Side-chain replacements in an antibody Fv modelled against a Pseudonocardia MazF toxin

A tyrosine on a strand of the target stands out in this site, with a valine- and glycine-rich surface beside it and charged residues around the edge. The target is the mRNA-degrading endonuclease that serves as the toxin of a MazEF toxin-antitoxin module from Pseudonocardia. All structures and binding outcomes here are computed, and none has been tested by experiment.

Target sequence: MSEIRRGDIRRYEPVLARPGQSLYRVVVSPDAFNQSASPIVLGLHVVDHDPGGLLAVQTGSGGWALIPSIEGVHKRRLGEIVGRLTAEEREAVDRALKAVLDLD

Starting Fv: VH: QVQLVQSGAEVKKPGASVKVSCRASGYTFTDYIIHWVRQAPGQGLEWMGWSNPDSGKTNYTQKFQGRVTLTTDTSINTAYMELSRLRPDDTAVYYCARIPRFEFLLPLLDPWGQGTLVTVSS VL: QSVLTQPPSASGSPGQSVTISCTGTSNYDLGLYVVSWYQHHPGKAPKLMIYENRRRPSGVPDRFSGSKSGNTASLTVSGLQAEDEADYYCNSRASGNRVVFGGGTKLTVL

Predicted complex (target, then binder):
Amino acid sequence: MSEIRRGDIRRYEPVLARPGQSLYRVVVSPDAFNQSASPIVLGLHVVDHDPGGLLAVQTGSGGWALIPSIEGVHKRRLGEIVGRLTAEEREAVDRALKAVLDLD
Amino acid sequence: QVQLVQSGAEVKKPGASVKVSCRASGYTFTDYIIHWVRQAPGQGLEWMGWSNPDSGKTNYTQKFQGRVTLTTDTSINTAYMELSRLRPDDTAVYYCARIPRFEFLLPLLDPWGQGTLVTVSS
Amino acid sequence: QSVLTQPPSASGSPGQSVTISCTGTSNYDLGLYVVSWYQHHPGKAPKLMIYENRRRPSGVPDRFSGSKSGNTASLTVSGLQAEDEADYYCNSRASGNRVVFGGGTKLTVL
């Protein structure tokens, strides 16, 4: 499996499969963290529909990154890379995360 | 047994339109996106577009925008591809195929319909 | 003009192995996408042989295998049989929710 990098959109293998569950995550943690001994990265769900409002970023690879869905994702649950955020999309995600988390 | 069964062969004159149907059975129709692909004689597979029966949304390649209309009728589990202003180089076998809606980032076309030959000649 | 390049033909004798390549062009990084492979016998519907780079659907014999390294995906057919003579297409995604196919490879069994 290729090295996990910030901005990767990867297949997600859930522990418990549920209908309608997102099967994709975009990695938003920094690469120093992603490539550390930590078993976890930070990711956002990628879905096939626009949820409306300002809390999603559309990706050029397909789908929408859901900003409030930020979570710890176990590295062994991440599979093949299926896309990557562009630089512009990463900046949009960064701005949205700062806004949702009320960071300066 | 999952099946996509397409309408029969058509012979058309240039300038006409054709509407190909693709009837689905053996699965939940709205859980899958329907793709349309054609193959002209001596050529490879050419992707035309997709339609999502759940949302009603569509996507076409730029080559076919303005001439192709993709629709679905969920009451009879059927997808349609209509191509207008036909030219002789639209002569091809037209296929429908499906991808799981929840696997939307995977190129996972399975199964395919049997194909519909559309011949455009004067 | 596909963003995926395949050799136009390949051949092998019964029992041998043949590998068909699928390479992204200069403006397309296949390393960022997954690949599927389809077998197409003339007059029949295409059949999915490999998905997600290396997985086989139920009913596809294990002599068909797939891999991807960097910008190149490969389909390997081992133990060639006469019925393996067909056209083979790689398939992936592109930006804007689009789907792309390679140009196809005609496999001849000698």

Binder residues carry the prefix H: or L: for the heavy or light chain, target residues carry none, and numbering is sequential along each chain. In the starting model, CDR-H3 lies against the tyrosine, Y24, while the light-chain loops reach E13, G60 and the stretch from E80 to R84. Each variant is made from the best design so far and compared with it.

With H:F104Y, computed binding goes down sharply. The CDR-H3 phenylalanine packs against Y24, V46, V47, D48 and G63, whereas the tyrosine variant cannot be placed reliably on the target. Only a hydroxyl is added, which suggests that this largely nonpolar patch lacks the room or the hydrogen-bond partner to accommodate it.

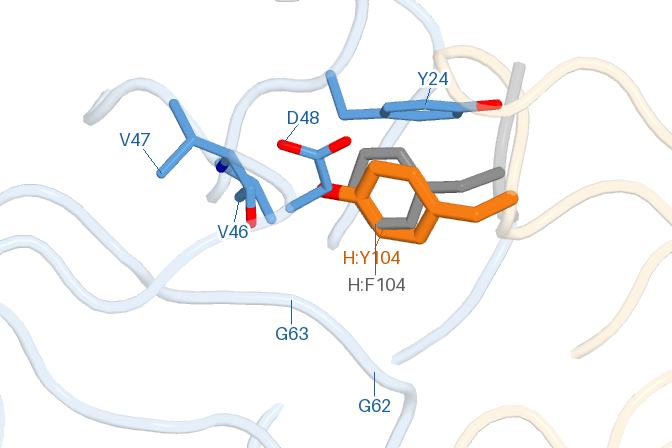
H:F104Y beside Y24, V46, V47, D48, G62 and G63, with the old side chain gray, the new one orange and target residues blue. Only one of the repeated predictions is pictured each time, with dashes for its possible hydrogen bonds; the text counts only contacts that most of the models share.

L:E52W scores below the starting design. The CDR-L2 glutamate forms a salt bridge with R11 and rests against E80; with tryptophan, the modelled binding mode is uncertain. Either the lost charge or the bulky indole could be responsible.

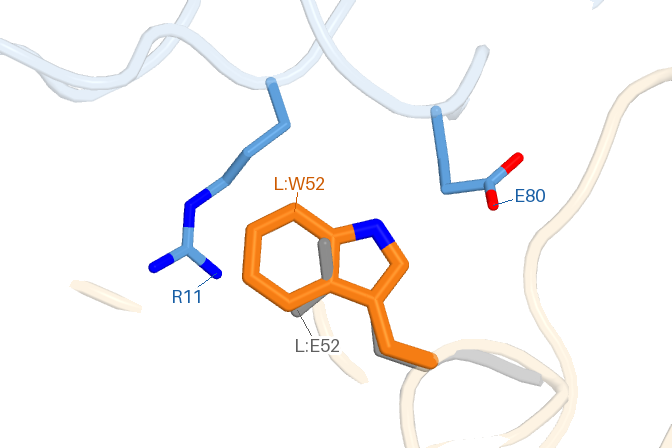
L:E52W laid onto the earlier design's pose, with R11 and E80.

Predicted affinity decreases steeply with H:L105H. The leucine, also in CDR-H3, makes a backbone hydrogen bond to Y24 and packs against Y24, G62 and V82. Histidine yields no trustworthy complex, perhaps because a flat, polar ring is a poor substitute for an aliphatic side chain on this surface.

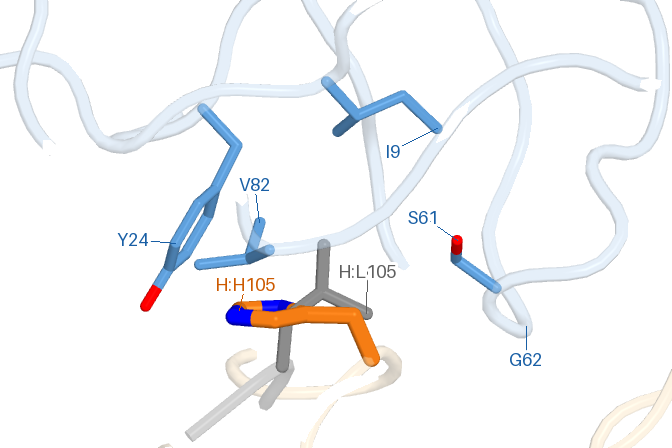
H:L105H with I9, Y24, S61, G62 and V82.

L:R54K leaves computed binding about the same and is not kept. The CDR-L2 arginine pairs with E80, but lysine holds no lasting contact with the target, while L:N97 gains a backbone hydrogen bond with G60. The salt bridge appears dispensable, although the new bond may offset its loss.

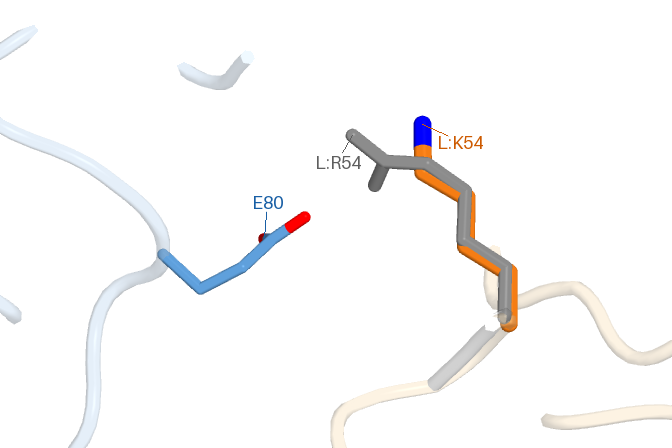
L:R54K with E80.

The charge reversal H:E103R scores level with the starting design, which stays in place. This CDR-H3 glutamate forms a salt bridge with R11, packs on L23 and makes a backbone hydrogen bond to Y24. Arginine keeps only the hydrogen bond and brings a like charge near R11. Elsewhere, L:R55 loses its salt bridge with E13 and L:N97 settles against G62. Such tolerance suggests that the backbone matters more here than the charge.

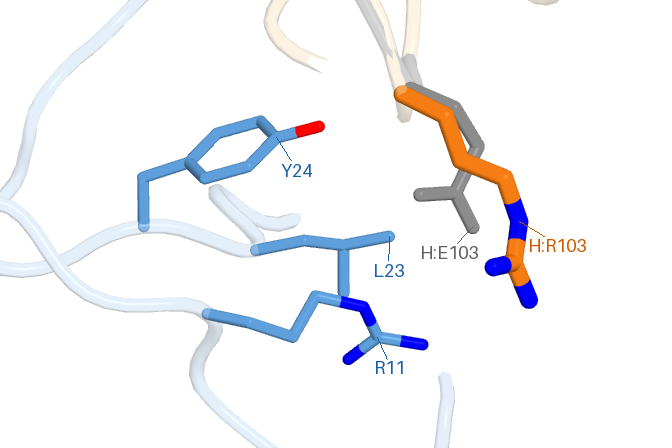
H:E103R with R11, L23 and Y24.

L:L32F underperforms in silico. In CDR-L1, the leucine lies against R84 and shares a backbone hydrogen bond with G83. The phenylalanine variant has no dependable pose. Any side chain could in principle leave that bond intact, so the likelier difficulty is fitting a large, rigid ring alongside the target strand.

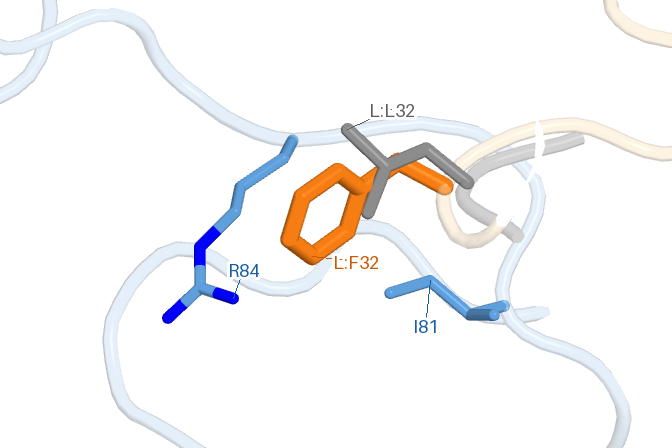
L:L32F with I81 and R84.

For H:R101H, predicted affinity decreases. The CDR-H3 arginine forms a salt bridge with D48, and the histidine variant is not docked with confidence. Histidine is shorter and mostly uncharged at neutral pH, so it probably cannot maintain the pairing.

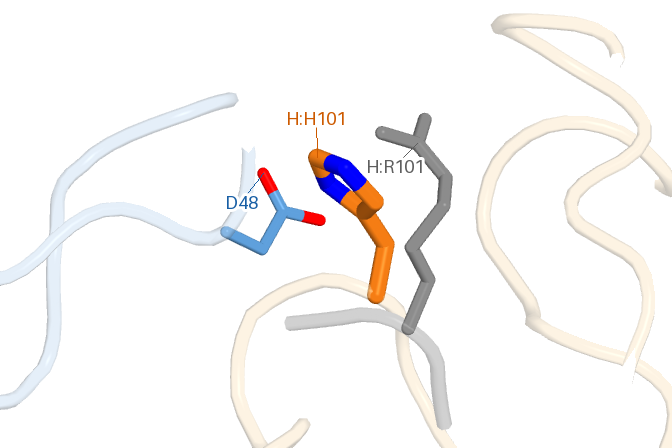
H:R101H with D48.

H:L106R scores far below the starting design. This CDR-H3 leucine packs against R11, and arginine leaves the complex without a reliable arrangement. A long, positive side chain next to a target arginine plausibly brings both repulsion and crowding.

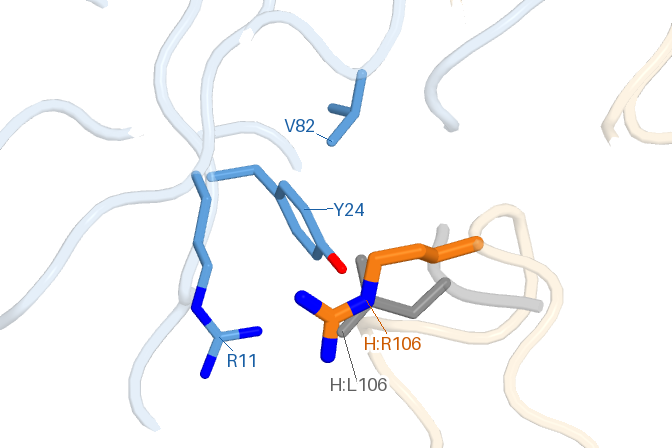
H:L106R with R11, Y24 and V82.

Computed binding goes down heavily with H:L105V. No credible pose emerges to preserve the leucine's contacts with Y24, G62 and V82. Valine is nonpolar too, but it is shorter and branches next to the backbone, so hydrophobicity alone seems insufficient at this position.

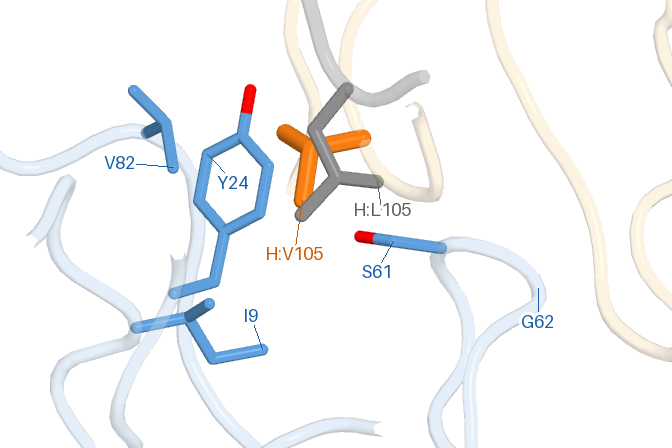
H:L105V with I9, Y24, S61, G62 and V82.

L:R93V underperforms in silico by a wide margin. The CDR-L3 arginine only grazes S61, yet the valine variant has no well-defined placement. So light a contact does not explain the loss; the arginine may help to shape the binder's own loops.

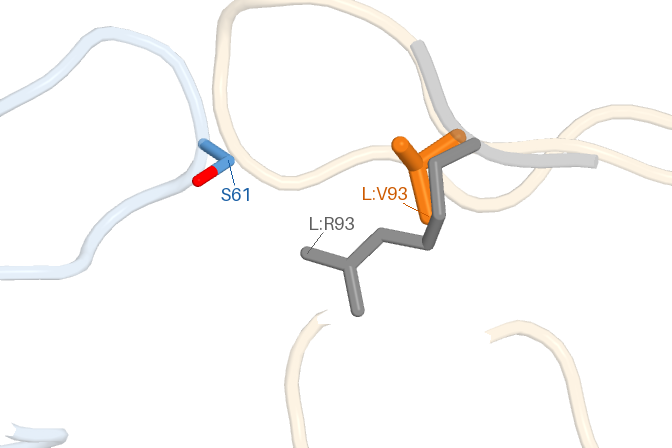
L:R93V with S61.

H:L105Y scores below the starting design, though less severely than the histidine and valine variants. Again the leucine's fit against Y24, G62 and V82 gives way to an uncertain complex. A large ring might cover some of the same nonpolar surface without matching its shape.

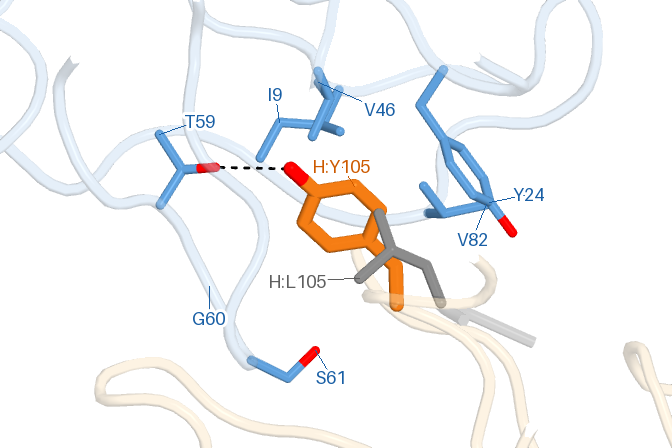
H:L105Y with I9, Y24, V46, T59, G60, S61 and V82.

Predicted affinity is essentially unchanged by L:G31S, and the glycine is retained. Both residues merely brush I81 from CDR-L1. Hydrogen bonds appear elsewhere, from the H:F104 backbone to Y24 and from L:N53 to E80, but bring no net benefit. The position seems peripheral enough to accept a small side chain.

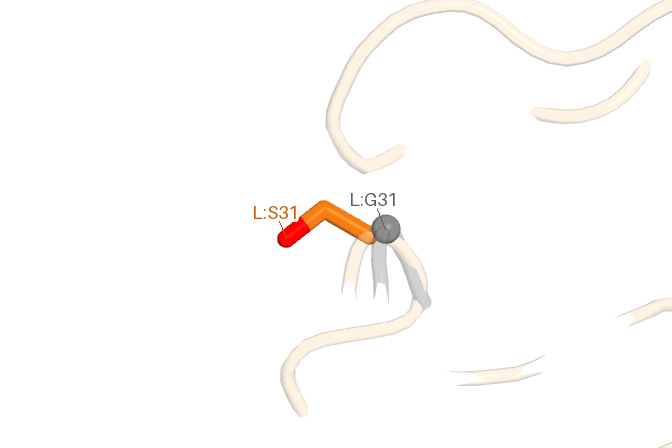
L:G31S, with no target residue close enough to be drawn.

With L:N97E, computed binding goes up, and this variant becomes the best design so far. The CDR-L3 asparagine only skims G60, S61, G62 and G63, whereas glutamate packs against G62 and hydrogen-bonds to the backbone of G63. L:N53 also gains a hydrogen bond to E80, and H:E103 no longer packs on L23. Glycines leave the main chain accessible, and the longer side chain probably reaches it more readily.

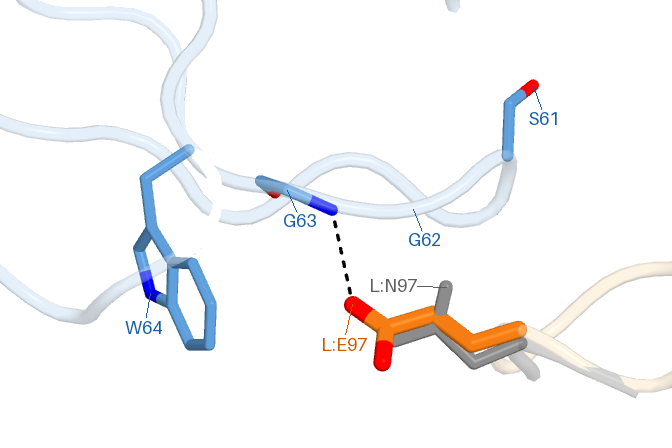
L:N97E with S61, G62, G63 and W64.

H:L106V outperforms the L:N97E design in silico and is carried forward. In this background, leucine and valine alike make only faint contact with R11, Y24 and V82, and the hydrogen bond from L:E97 to G63 drops out. The contacts do not account for the gain. A compact nonpolar residue may simply sit more comfortably in the loop, which would also fit the result with arginine.

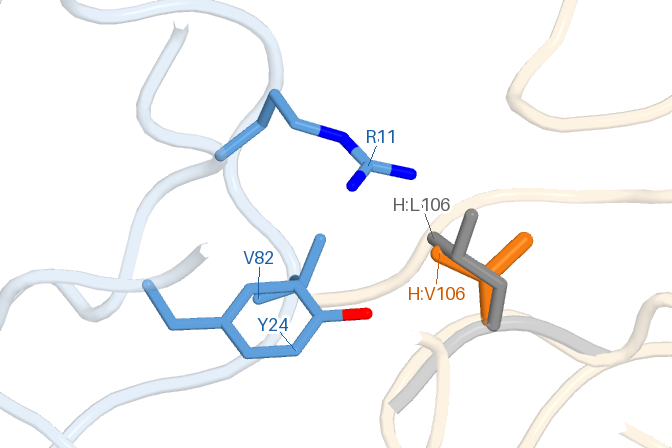
H:L106V with R11, Y24 and V82.

Predicted affinity decreases greatly with L:V34Y. The CDR-L1 valine packs against E80 and V82, and no convincing pose is found with tyrosine. The valine probably occupies a space between the proteins that is too narrow for an aromatic ring.

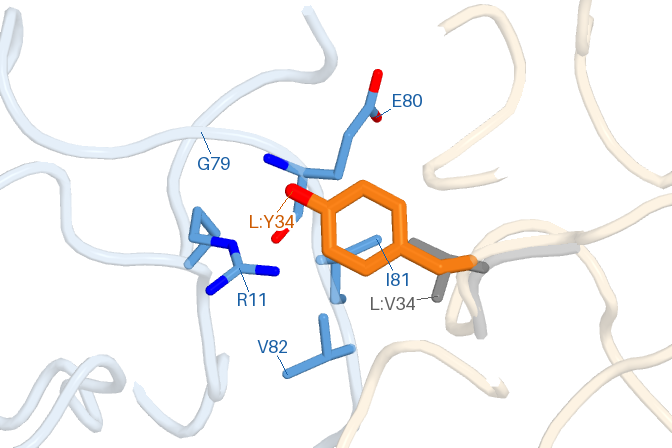
L:V34Y laid onto the earlier design's pose, with R11, G79, E80, I81 and V82.

L:L32V scores on a par with the best design so far and is not adopted. Valine keeps the leucine's backbone hydrogen bond with G83 and its packing on R84, and adds packing on I81. Taken with the phenylalanine result, this suggests that a modest aliphatic side chain is enough, provided the backbones can still meet.

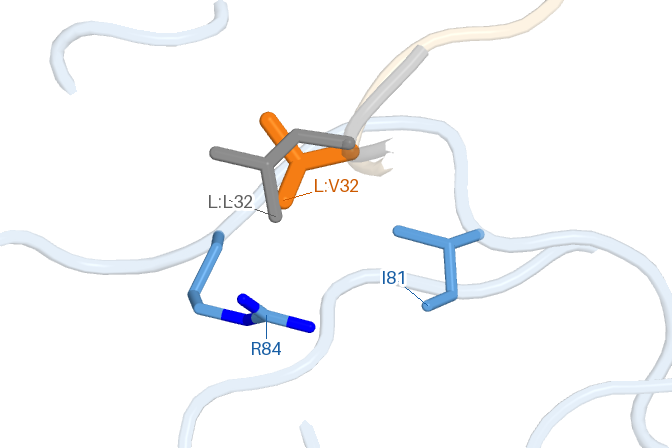
L:L32V with I81 and R84.

Computed binding goes up with H:F102A, which joins L:N97E + H:L106V in the best design so far. The CDR-H3 phenylalanine packs on G20, while alanine only lightly touches L23 and Y24. No stronger contact explains the improvement. The ring may have contributed little while hindering the fit of the neighbouring loop residues.

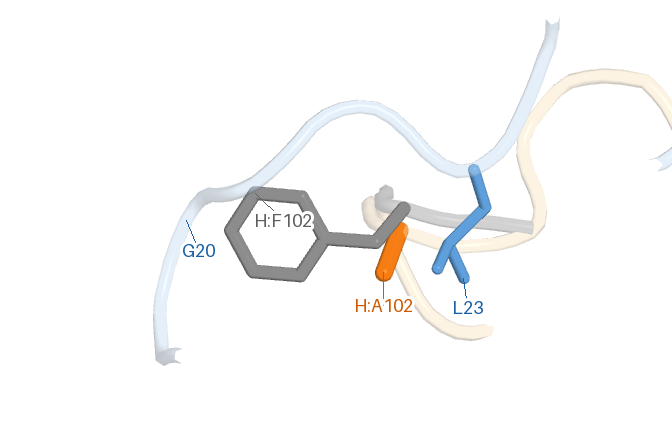
H:F102A with G20 and L23.

H:L105I scores far below the best design so far. Isoleucine still packs against Y24, G62 and V82, but the leucine's backbone hydrogen bond to Y24 is gone. H:V106 now makes such a bond and H:F104 gains packing on G62, while L:V34 and L:N53 lose their contacts with E80. Branching next to the backbone, as in valine, may shift the loop and disturb the light chain's fit as well.

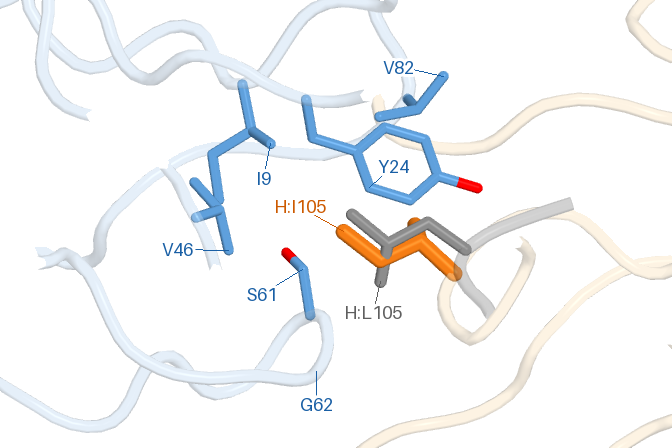
H:L105I with I9, Y24, V46, S61, G62 and V82.

The overall best design is L:N97E + H:L106V + H:F102A, which scores far above the starting Fv and has a confidently predicted interface. In its model, H:V106 packs on Y24, L:R93 hydrogen-bonds to the S61 backbone, and L:E97 again bonds to the G63 backbone.

Final Fv: VH: QVQLVQSGAEVKKPGASVKVSCRASGYTFTDYIIHWVRQAPGQGLEWMGWSNPDSGKTNYTQKFQGRVTLTTDTSINTAYMELSRLRPDDTAVYYCARIPRAEFLVPLLDPWGQGTLVTVSS VL: QSVLTQPPSASGSPGQSVTISCTGTSNYDLGLYVVSWYQHHPGKAPKLMIYENRRRPSGVPDRFSGSKSGNTASLTVSGLQAEDEADYYCNSRASGERVVFGGGTKLTVL

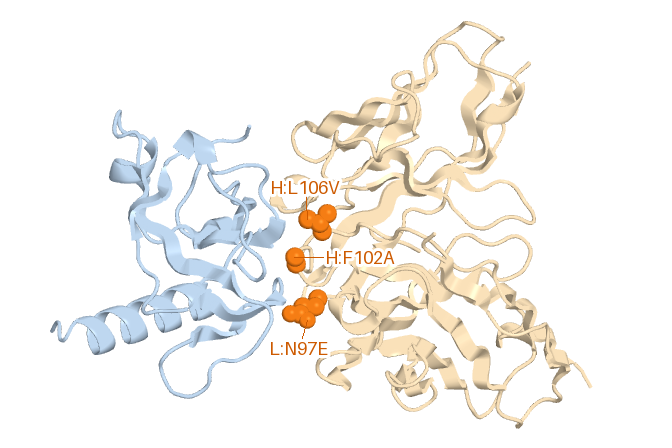
The whole final complex, with the target pale blue, the binder pale orange and side chains that differ from the start as orange spheres.

The predictions favor a binder built around a closely fitted nonpolar core: phenylalanine at H:104 against Y24, V46 and V47, and leucine at H:105 against Y24, G62 and V82, with its backbone bonded to Y24. Even close relatives, tyrosine at H:104 and isoleucine or valine at H:105, carry large predicted penalties. The flanking positions do better with small nonpolar residues, alanine at H:102 and valine at H:106. On the light chain, the models favor valine at L:34, leucine or valine at L:32 beside G83 and R84, and glutamate at L:97 facing G62 and G63.

Among the other charged residues, the predictions support keeping H:R101 opposite D48, L:E52 opposite R11 and L:R93 near S61, whereas the salt bridges of H:E103 and L:R54 can each be given up at little computed cost. They weigh against aromatic bulk at L:32, L:34 and L:52, against arginine at H:106 beside R11, and above all against changing the shape of H:F104 or H:L105.